Designing a minibinder against Streptomyces peptidase M23

The chemical problem at this site on Streptomyces peptidase M23 was its mixed surface. The strands presented aromatic and aliphatic side chains beside lysine, arginine and histidine, while the surrounding loops offered backbone groups for hydrogen bonding. A binder had to cover the greasy parts without leaving buried polar groups unpaired. All structures and binding effects here were computed, and only experiments could confirm them.

Target sequence: MGSILGTTALVAAGSFFSAAPASAATTGTCYTDRPCLLLFYNSAYEGSHIKIGGGSISNLAGYTYPYAGAGQGQPVKNNAASAHFRADSSFYPSSMTVFYNSGYGGPCDRFMGHELTWKYGPKLVRTYNENASVKQVLGTYQANHPTDCFNW

Starting binder, 69 residues: QLKTLEQQLPAPARQRLAEIRQSDKSDEEKLDAIEEVYDHQPEKIRKLYWKLMEKTGSSDPREILKLFQ

Predicted starting complex, target first:
């Protein structure tokens, strides 16, 4: 049973290993020290929306639109048509990037700015209703923002 | 425009906006709090809010806050 020590510690650690849940991104709130993205069910900022301000979401599966309006209660994944972005307060650019594939892959729409700059995406270009992940990048000196995206 | 939009809000929401205006919050914090008030309104109201924000064309929180004064 030394394996239990290893495995129970490992199994306890290993069961817990199914992940200290990656801090699921916080939705519903924007923060001043990080960029914030709103995804809207319809083009032109219509319908319900979700606020993504508390980190990256590697898979939009399981997120739903919370506010009253068209699309309320429906899945966000592959179901967002427009977006609104606010940069964090940093002098250096921050970004929120919408990806076609989960895991921050495939065609993308990138929203980038600095010093609380707002950006408006009335119709997503590369991820129109085909959106599976959102990557948050803080405004830091050597931040690595996604590339090869449609740039807002 | 924005005054017209605020007149469409129920009294508790208008009161909350007044509290935000009078608060010590930073300009960004005030804008976040104002947005939260509108998040809980019917879609018709939120749609007008976002269209008004886009129409301002401003990225400066201080300029945007003037619309709420």
């Amino acid at each position: 049973m030394g394996s239990i020590l290893g495995t129970t510690a490992l199994v306890a650690a290993g069961s817990f290993f199914s992940a200290a849940p990656a801090s699921a991104a916080t939705t519903g709130t924007c923060y001043t020290d990080r960029p914030c993205l709103l995804l809207f069910y319809n083009s032109a900022y219509e319908g319900s929306h979700i606020k993504i301000g508390g980190g990256s979401i590697s898979n939009l599966a399981g997120y739903t639109y919370p506010y009253a309006g068209a699309g309320q209660g429906q899945p966000v994944k592959n179901n967002a048509a427009s977006a609104h972005f606010r940069a964090d307060s940093s002098f250096y650019p921050s970004s929120m990037t919408v990806f076609y594939n989960s895991g921050y892959g495939g065609p993308c729409d990138r929203f980038m700015g600095h010093e609380l700059t707002w950006k408006y995406g009335p119709k997503l270009v590369r991820t129109y209703n085909e959106n599976a992940s959102v990557k948050q990048v803080l405004g830091t000196y050597q931040a690595n923002h996604p590339t090869d995206c449609f740039n807002w | 425009q924005l005054k017209t939009l605020e007149q469409q809000l129920p009294a508790p929401a208008r009161q909350r906006l007044a509290e935000i205006r009078q608060s010590d919050k930073s300009d960004e914090e005030k804008l976040d709090a104002i947005e939260e008030v509108y998040d809980h309104q019917p879609e018709k109201i939120r749609k007008l809010y976002w269209k008004l924000m886009e129409k301002t064309g401003s990225s400066d929180p201080r300029e945007i806050l003037k619309l709420f004064q």

Each round made one replacement in the working design, meaning the best binder so far.

Round 1 tried E43N in binder helix 4. The glutamate had hydrogen bonded to the backbone of target G47 and A70 and rested against G47 and G69. The binder bearing E43N underperformed the working design in predicted binding. It could not be placed reliably on the target, perhaps because the shorter, neutral amide was a poor substitute for a carboxylate reaching into the loops.

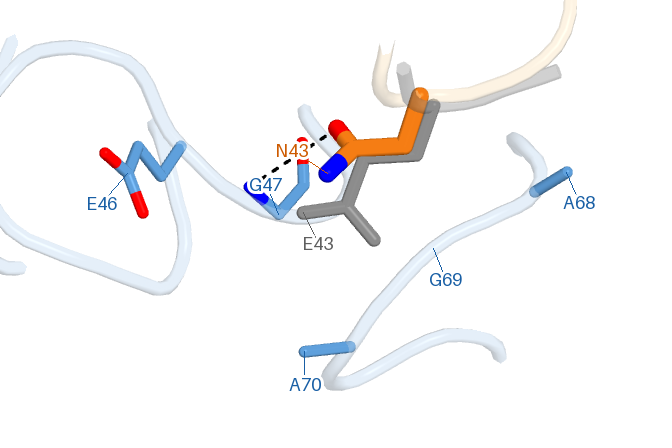
E43N near target G47, G69 and A70, with the old side chain gray, the new one orange and target residues blue. These views use one predicted model apiece and draw its polar contacts as dashes; the text follows the consensus of the predictions, so the two can differ.

Round 2 tried E35I in helix 3, where the glutamate had lain against target K51 and formed a salt bridge with it. For binding to the target, E35I was predicted to be detrimental. No dependable bound structure emerged, but isoleucine has no charge to offer the lysine, which may explain the loss.

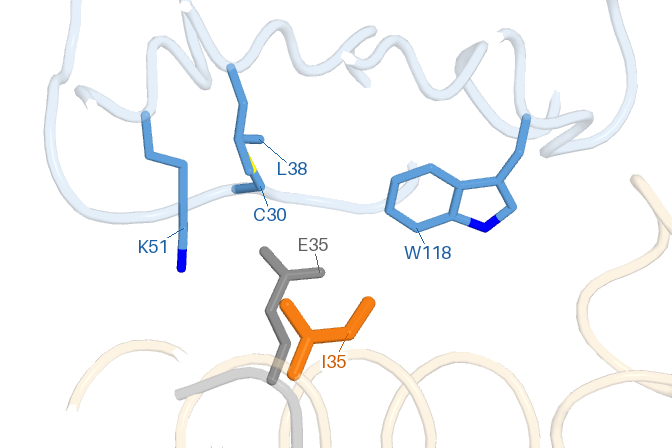
E35I with target C30, L38, K51 and W118.

Round 3 tried R46M in helix 4, replacing an arginine that had hydrogen bonded to the backbone of target A68. Incorporating R46M was expected to reduce affinity sharply. The binder's position became uncertain. Methionine cannot donate a hydrogen bond to a carbonyl, so an anchor was probably lost.

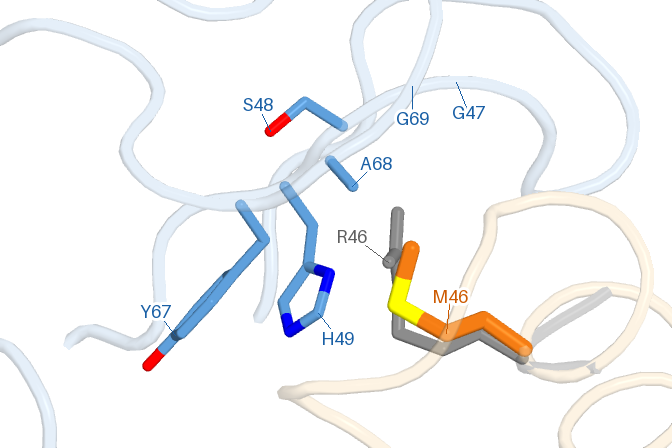
R46M with target G47, H49, Y67 and A68.

Round 4 tried E43V, again at the glutamate bonded to the backbone of target G47 and A70. This binder was modelled as binding more loosely than the working design. Its contacts could not be assigned with confidence, though a short, nonpolar valine presumably left those backbone groups without a partner.

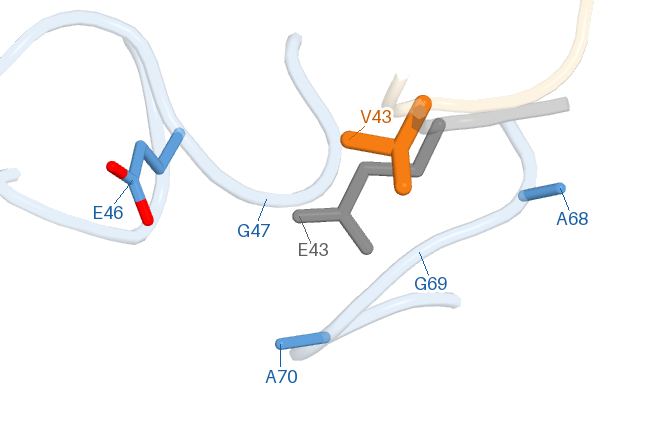
E43V with target E46, G47, G69 and A70.

Round 5 tried M53Q in helix 4, where the methionine had only grazed target Y120. Introducing it gave essentially no shift in predicted binding, and the starting binder remained the working design. The glutamine settled against target W118, while binder E54 lost its contacts with target Y45 and binder S59 left target T117. The gain and losses may have cancelled.

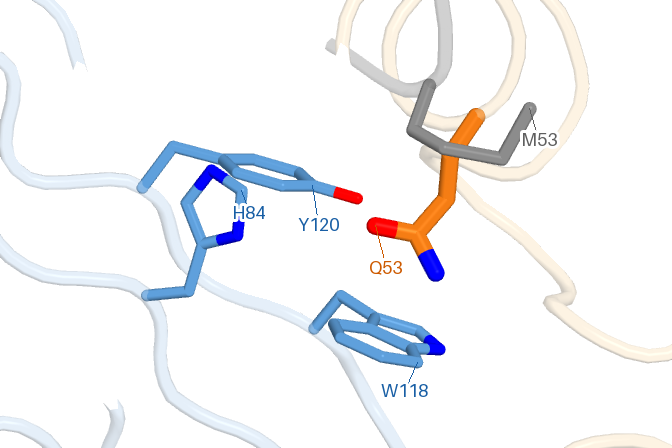
M53Q with target H84, W118 and Y120.

Round 6 tried E43K, reversing the charge that had faced the backbone of target G47 and A70. The binder bearing E43K fell far short of the working design in predicted binding. No reliable arrangement was found. Lysine donates hydrogen bonds where glutamate accepts them, so it was probably mismatched with the loops' backbone NH groups.

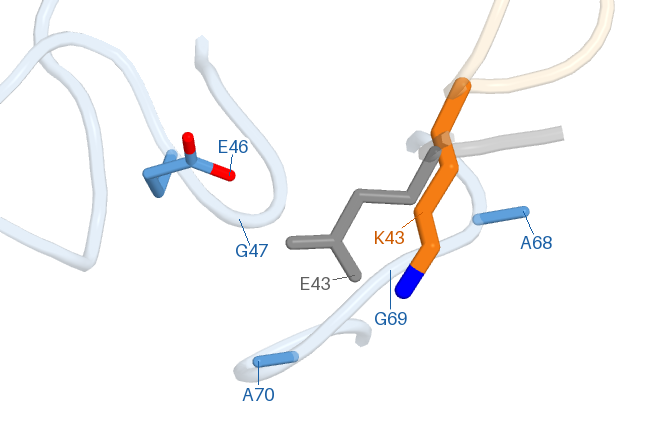
E43K with target E46, G47, G69 and A70.

Round 7 tried D32F in helix 3, where the aspartate had formed a salt bridge with target R86. For predicted binding, D32F was highly beneficial, and it entered the working design. The phenylalanine lay against target C30 and Y31, and binder E35 picked up a salt bridge with target R86. The likely advantage was new nonpolar contact gained without leaving the arginine unpaired.

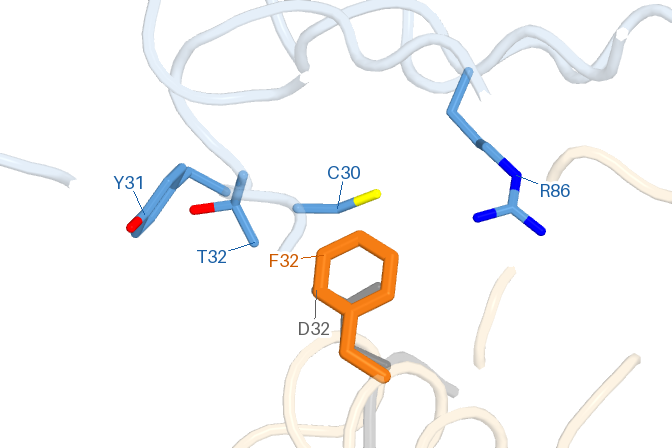
D32F with target C30, Y31, T32 and R86.

Round 8 tried W50Y in helix 4, where the tryptophan had sat against target L38, F40, Y45, H49 and H84. Incorporating W50Y was predicted to boost affinity greatly, and it was carried forward with D32F. Tyrosine kept all those neighbours and hydrogen bonded to target H49, while its backbone bonded to H84. Binder K51 also gained a hydrogen bond to the backbone of target A44, plus packing and a salt bridge with target E46. The smaller ring may have let the helix seat more closely while adding a useful hydroxyl.

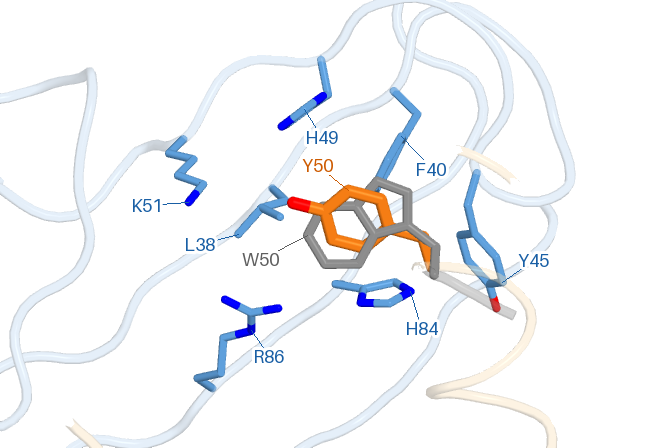
W50Y with target L38, F40, Y45, H49 and H84.

Round 9 tried Y50M, replacing the tyrosine that had covered this patch and bonded to target H49 and H84. The resulting binder was computed to bind far more loosely. Methionine still touched target F40, Y45 and H84, but lost L38, H49 and the hydrogen bonds. Binder K51 and S58 also lost hydrogen bonds, although binder K47 gained a salt bridge with target E46. A flexible hydrophobic chain apparently could not stand in for a broad ring with a polar tip.

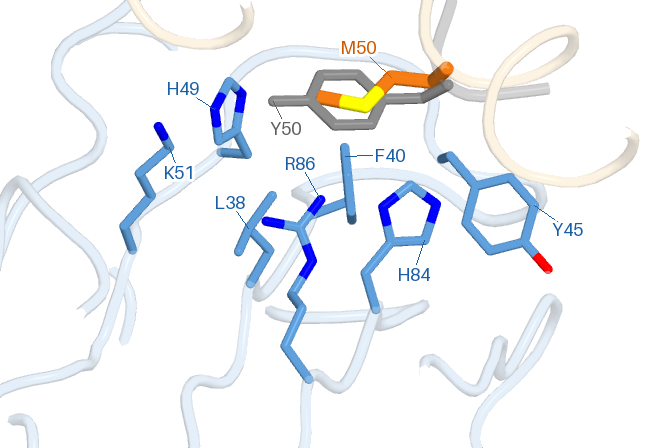
Y50M with target L38, F40, Y45, H49 and H84.

Round 10 tried K51Y in binder helix 4. This lysine had bonded to the backbone of target A44 and formed a salt bridge with target E46. Introducing K51Y brought a decline in predicted binding. The tyrosine merely brushed target Y45, and binder Y50 lost its backbone bond to target H84. Giving up a positive charge beside the target's glutamate was a likely cost.

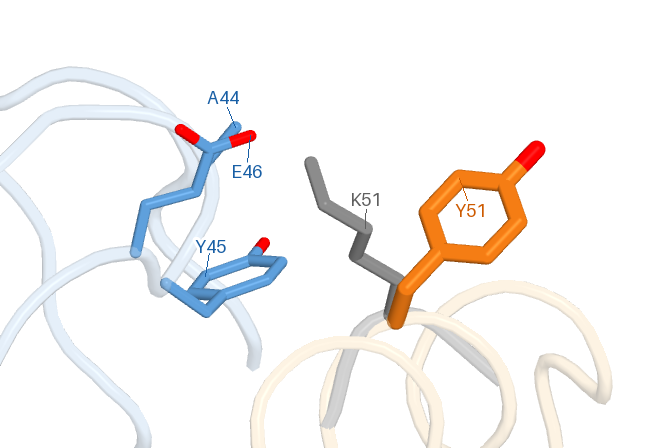
Binder K51Y with target A44, Y45 and E46.

Round 11 tried E35L at the glutamate that by then bridged target K51 and R86. The binder bearing E35L heavily underperformed the working design in the predictions. Leucine rested on target R86 and W118. Binder E36 paired with target K51, while binder D39 gained a bridge to R86 and left target H49 and Y67. The neighbouring acids seemed to cover for the missing charge at the expense of other contacts.

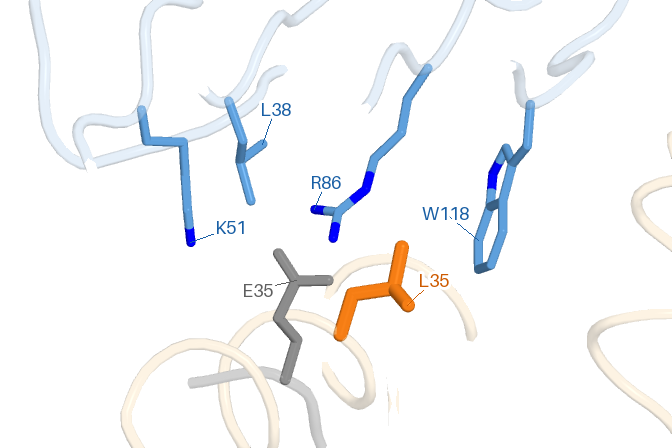
E35L with target L38, K51, R86 and W118.

Round 12 tried P61S in helix 5, where the proline had leaned on target L116 and W118. For binding to the target, P61S was computed to be about neutral, and it was not kept. Serine made only glancing contact with the same residues, suggesting that this packing contributed little.

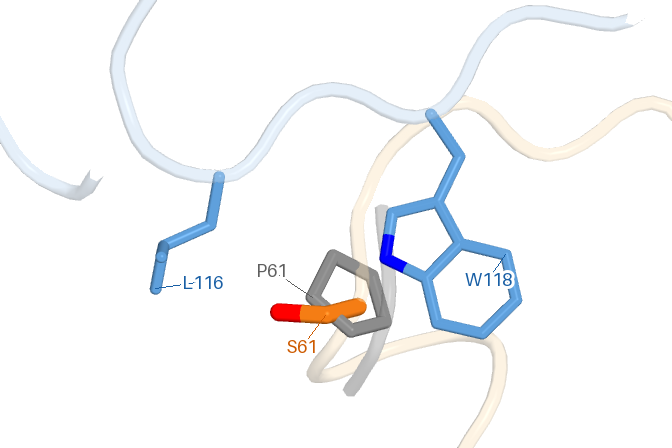
P61S with target L116 and W118.

Round 13 tried D39S in helix 3. The aspartate had hydrogen bonded to target H49, touched Y67 and formed a salt bridge with target K51. Incorporating D39S was expected to reduce affinity severely. The model gave no trustworthy placement, plausibly because serine lacked the charge and reach to engage the histidine and lysine together.

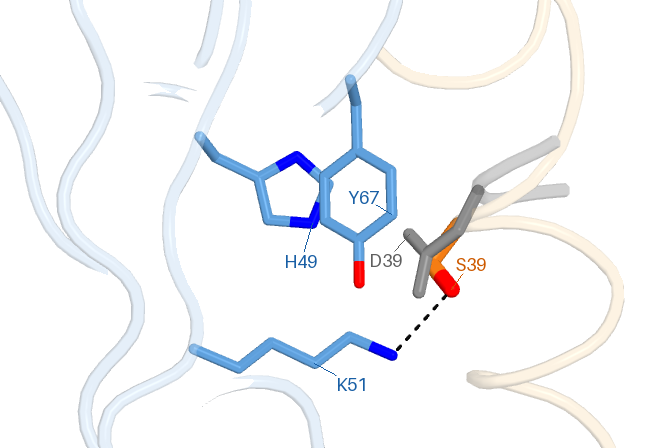
D39S with target H49, K51 and Y67.

Round 14 tried S59T in the loop between helices 4 and 5, where the serine's backbone had hydrogen bonded to the backbone of target W118. This binder was predicted to bind much like the working design, so serine stayed. Threonine preserved the bond and added contact with target T117. A main-chain interaction was probably indifferent to so modest a side-chain change.

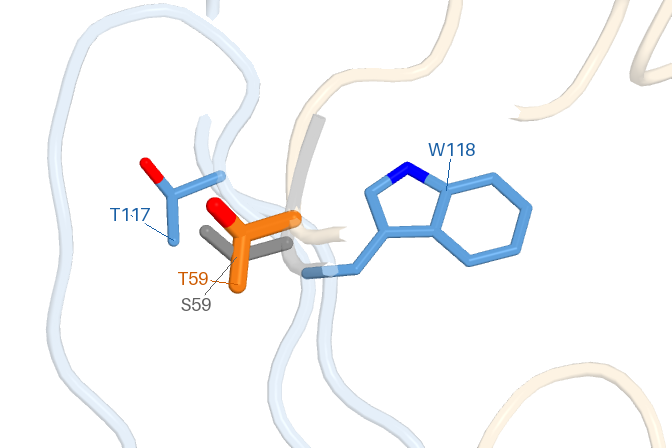
S59T with target T117 and W118.

Round 15 tried E54F in helix 4, where the glutamate had lain against target Y45 and Y120 and hydrogen bonded to Y45. Introducing E54F gave a steep decline in modelled binding. Phenylalanine touched both tyrosines but lost the hydrogen bond, and the bonds from binder Y50 to target H84 and binder K51 to target A44 went too. Aromatic contact apparently could not replace a partner for the tyrosine hydroxyl.

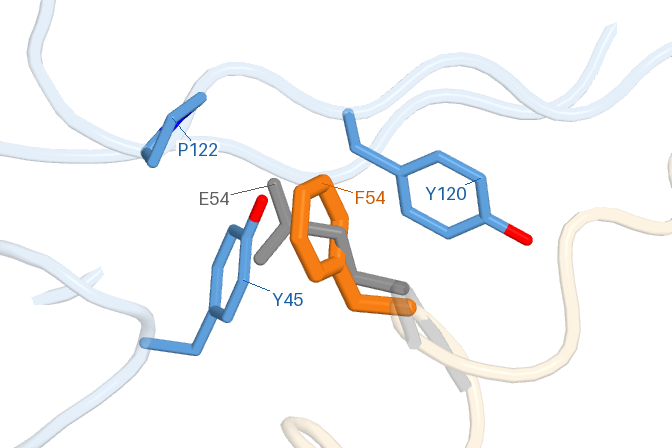
E54F with target Y45, Y120 and P122.

Round 16 tried M53K. In the working design, this methionine had come to rest on target H84 and W118, with its backbone bonded to Y120. The binder bearing M53K trailed the working design by a wide margin in predicted binding. Lysine touched target W118 and Y120 but lost H84 and the hydrogen bond. Binder L31 also left target W118, and binder E35 lost its bridge to target R86. Glutamine had been tolerated, so positive charge may have been the trouble, although that test used an earlier design with less contact here.

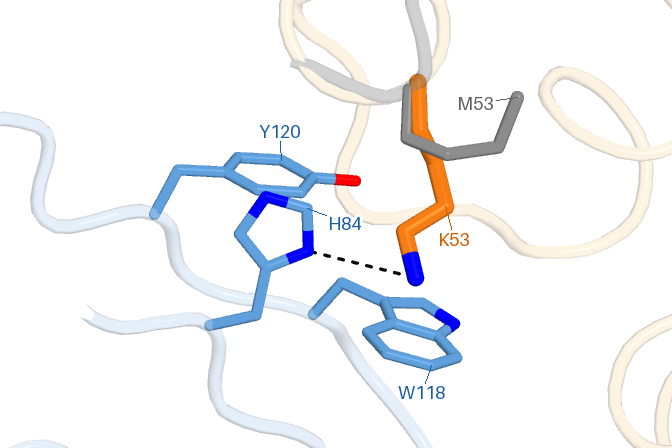
M53K with target H84, W118 and Y120.

Round 17 tried E35D, shortening the acid that had bridged target K51 and R86. For predicted binding, E35D was strongly detrimental. Aspartate kept the R86 bridge and touched target W118 but lost target K51, and binder E36 and D39 changed partners just as they had with leucine. Taken with E35I and E35L, this suggested that the position needed glutamate's length as well as its charge.

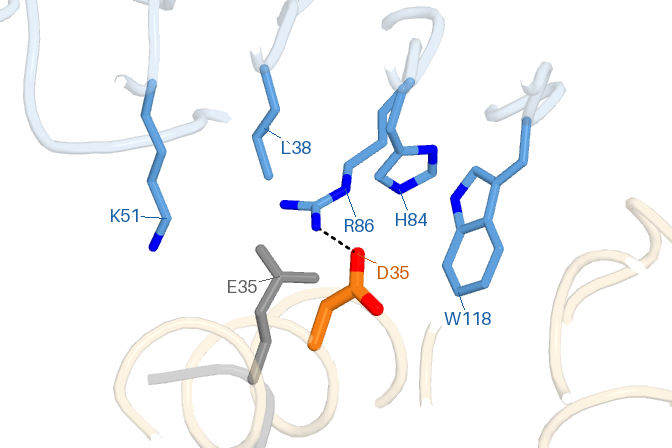
E35D with target K51, H84, R86 and W118.

Round 18 tried L31Y in binder helix 3, where the leucine had nestled against target W118. Incorporating L31Y was computed to reduce affinity greatly. The new tyrosine only skimmed target R86 and W118, and binder Y50 and K51 lost their respective bonds to target H84 and A44. The larger ring may have fitted poorly and nudged the binder out of position.

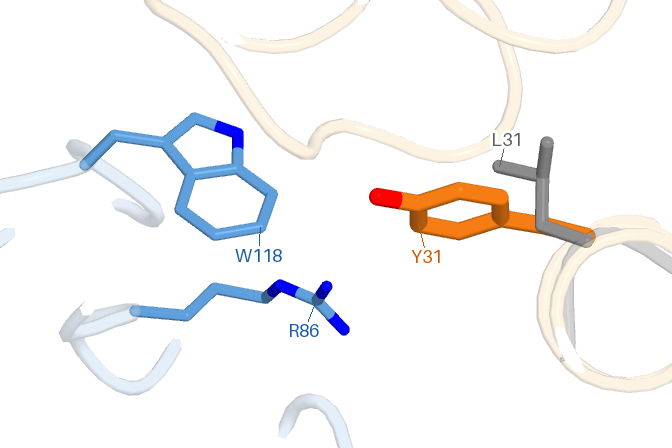
L31Y with target R86 and W118, the old binder superimposed on the new pose.

Round 19 tried E43M. The glutamate had kept its bonds to the backbone of target G47 and A70, but also sat near the like charge of target E46. With E43M, the binder was predicted to hold the target far more loosely, and its placement was unresolved. As with asparagine, valine and lysine, losing the carboxylate's hydrogen bonds was the likely cause, outweighing any relief from repulsion.

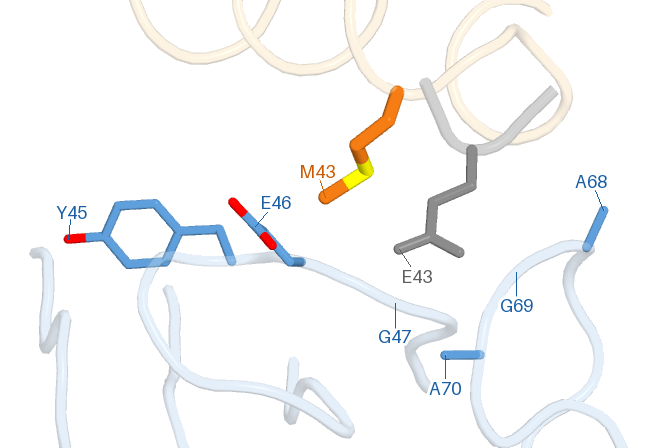
E43M with target E46, G47, G69 and A70.

The best design overall carried D32F and W50Y. Its predicted binding was far better than that of the starting binder, and its interface was modelled with confidence.

Final sequence: QLKTLEQQLPAPARQRLAEIRQSDKSDEEKLFAIEEVYDHQPEKIRKLYYKLMEKTGSSDPREILKLFQ

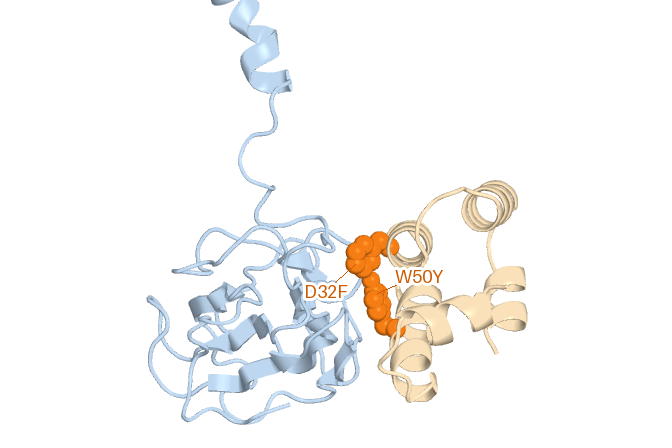
The whole final complex, with the target pale blue, the binder pale orange and the side chains changed by D32F and W50Y as orange spheres.

The predictions favored well-fitted aromatic rings supported by specific polar contacts. Binder position 50 did best with tyrosine, which covered target L38, F40, Y45 and H84 while bonding to H49. Position 32 preferred phenylalanine to aspartate, with the ring against target C30 and T32 in the final model. Binder L31 and M53 supplied nonpolar packing on target W118.

Among the binder's polar residues, the predictions favored keeping E35 to span target K51 and R86, D39 for target H49 and K51, and E54 for target Y45. Against the target's loop backbone they favored an acceptor in binder E43 and a donor in binder R46, with binder K51 providing a positive charge beside target E46. Binder positions 59 and 61 tolerated the small replacements tried, without gain. The changes to avoid, by these estimates, were trading the polar anchors for hydrophobic or shorter side chains, putting lysine at 43 or 53, enlarging 31 to tyrosine, and giving up the ring at 50.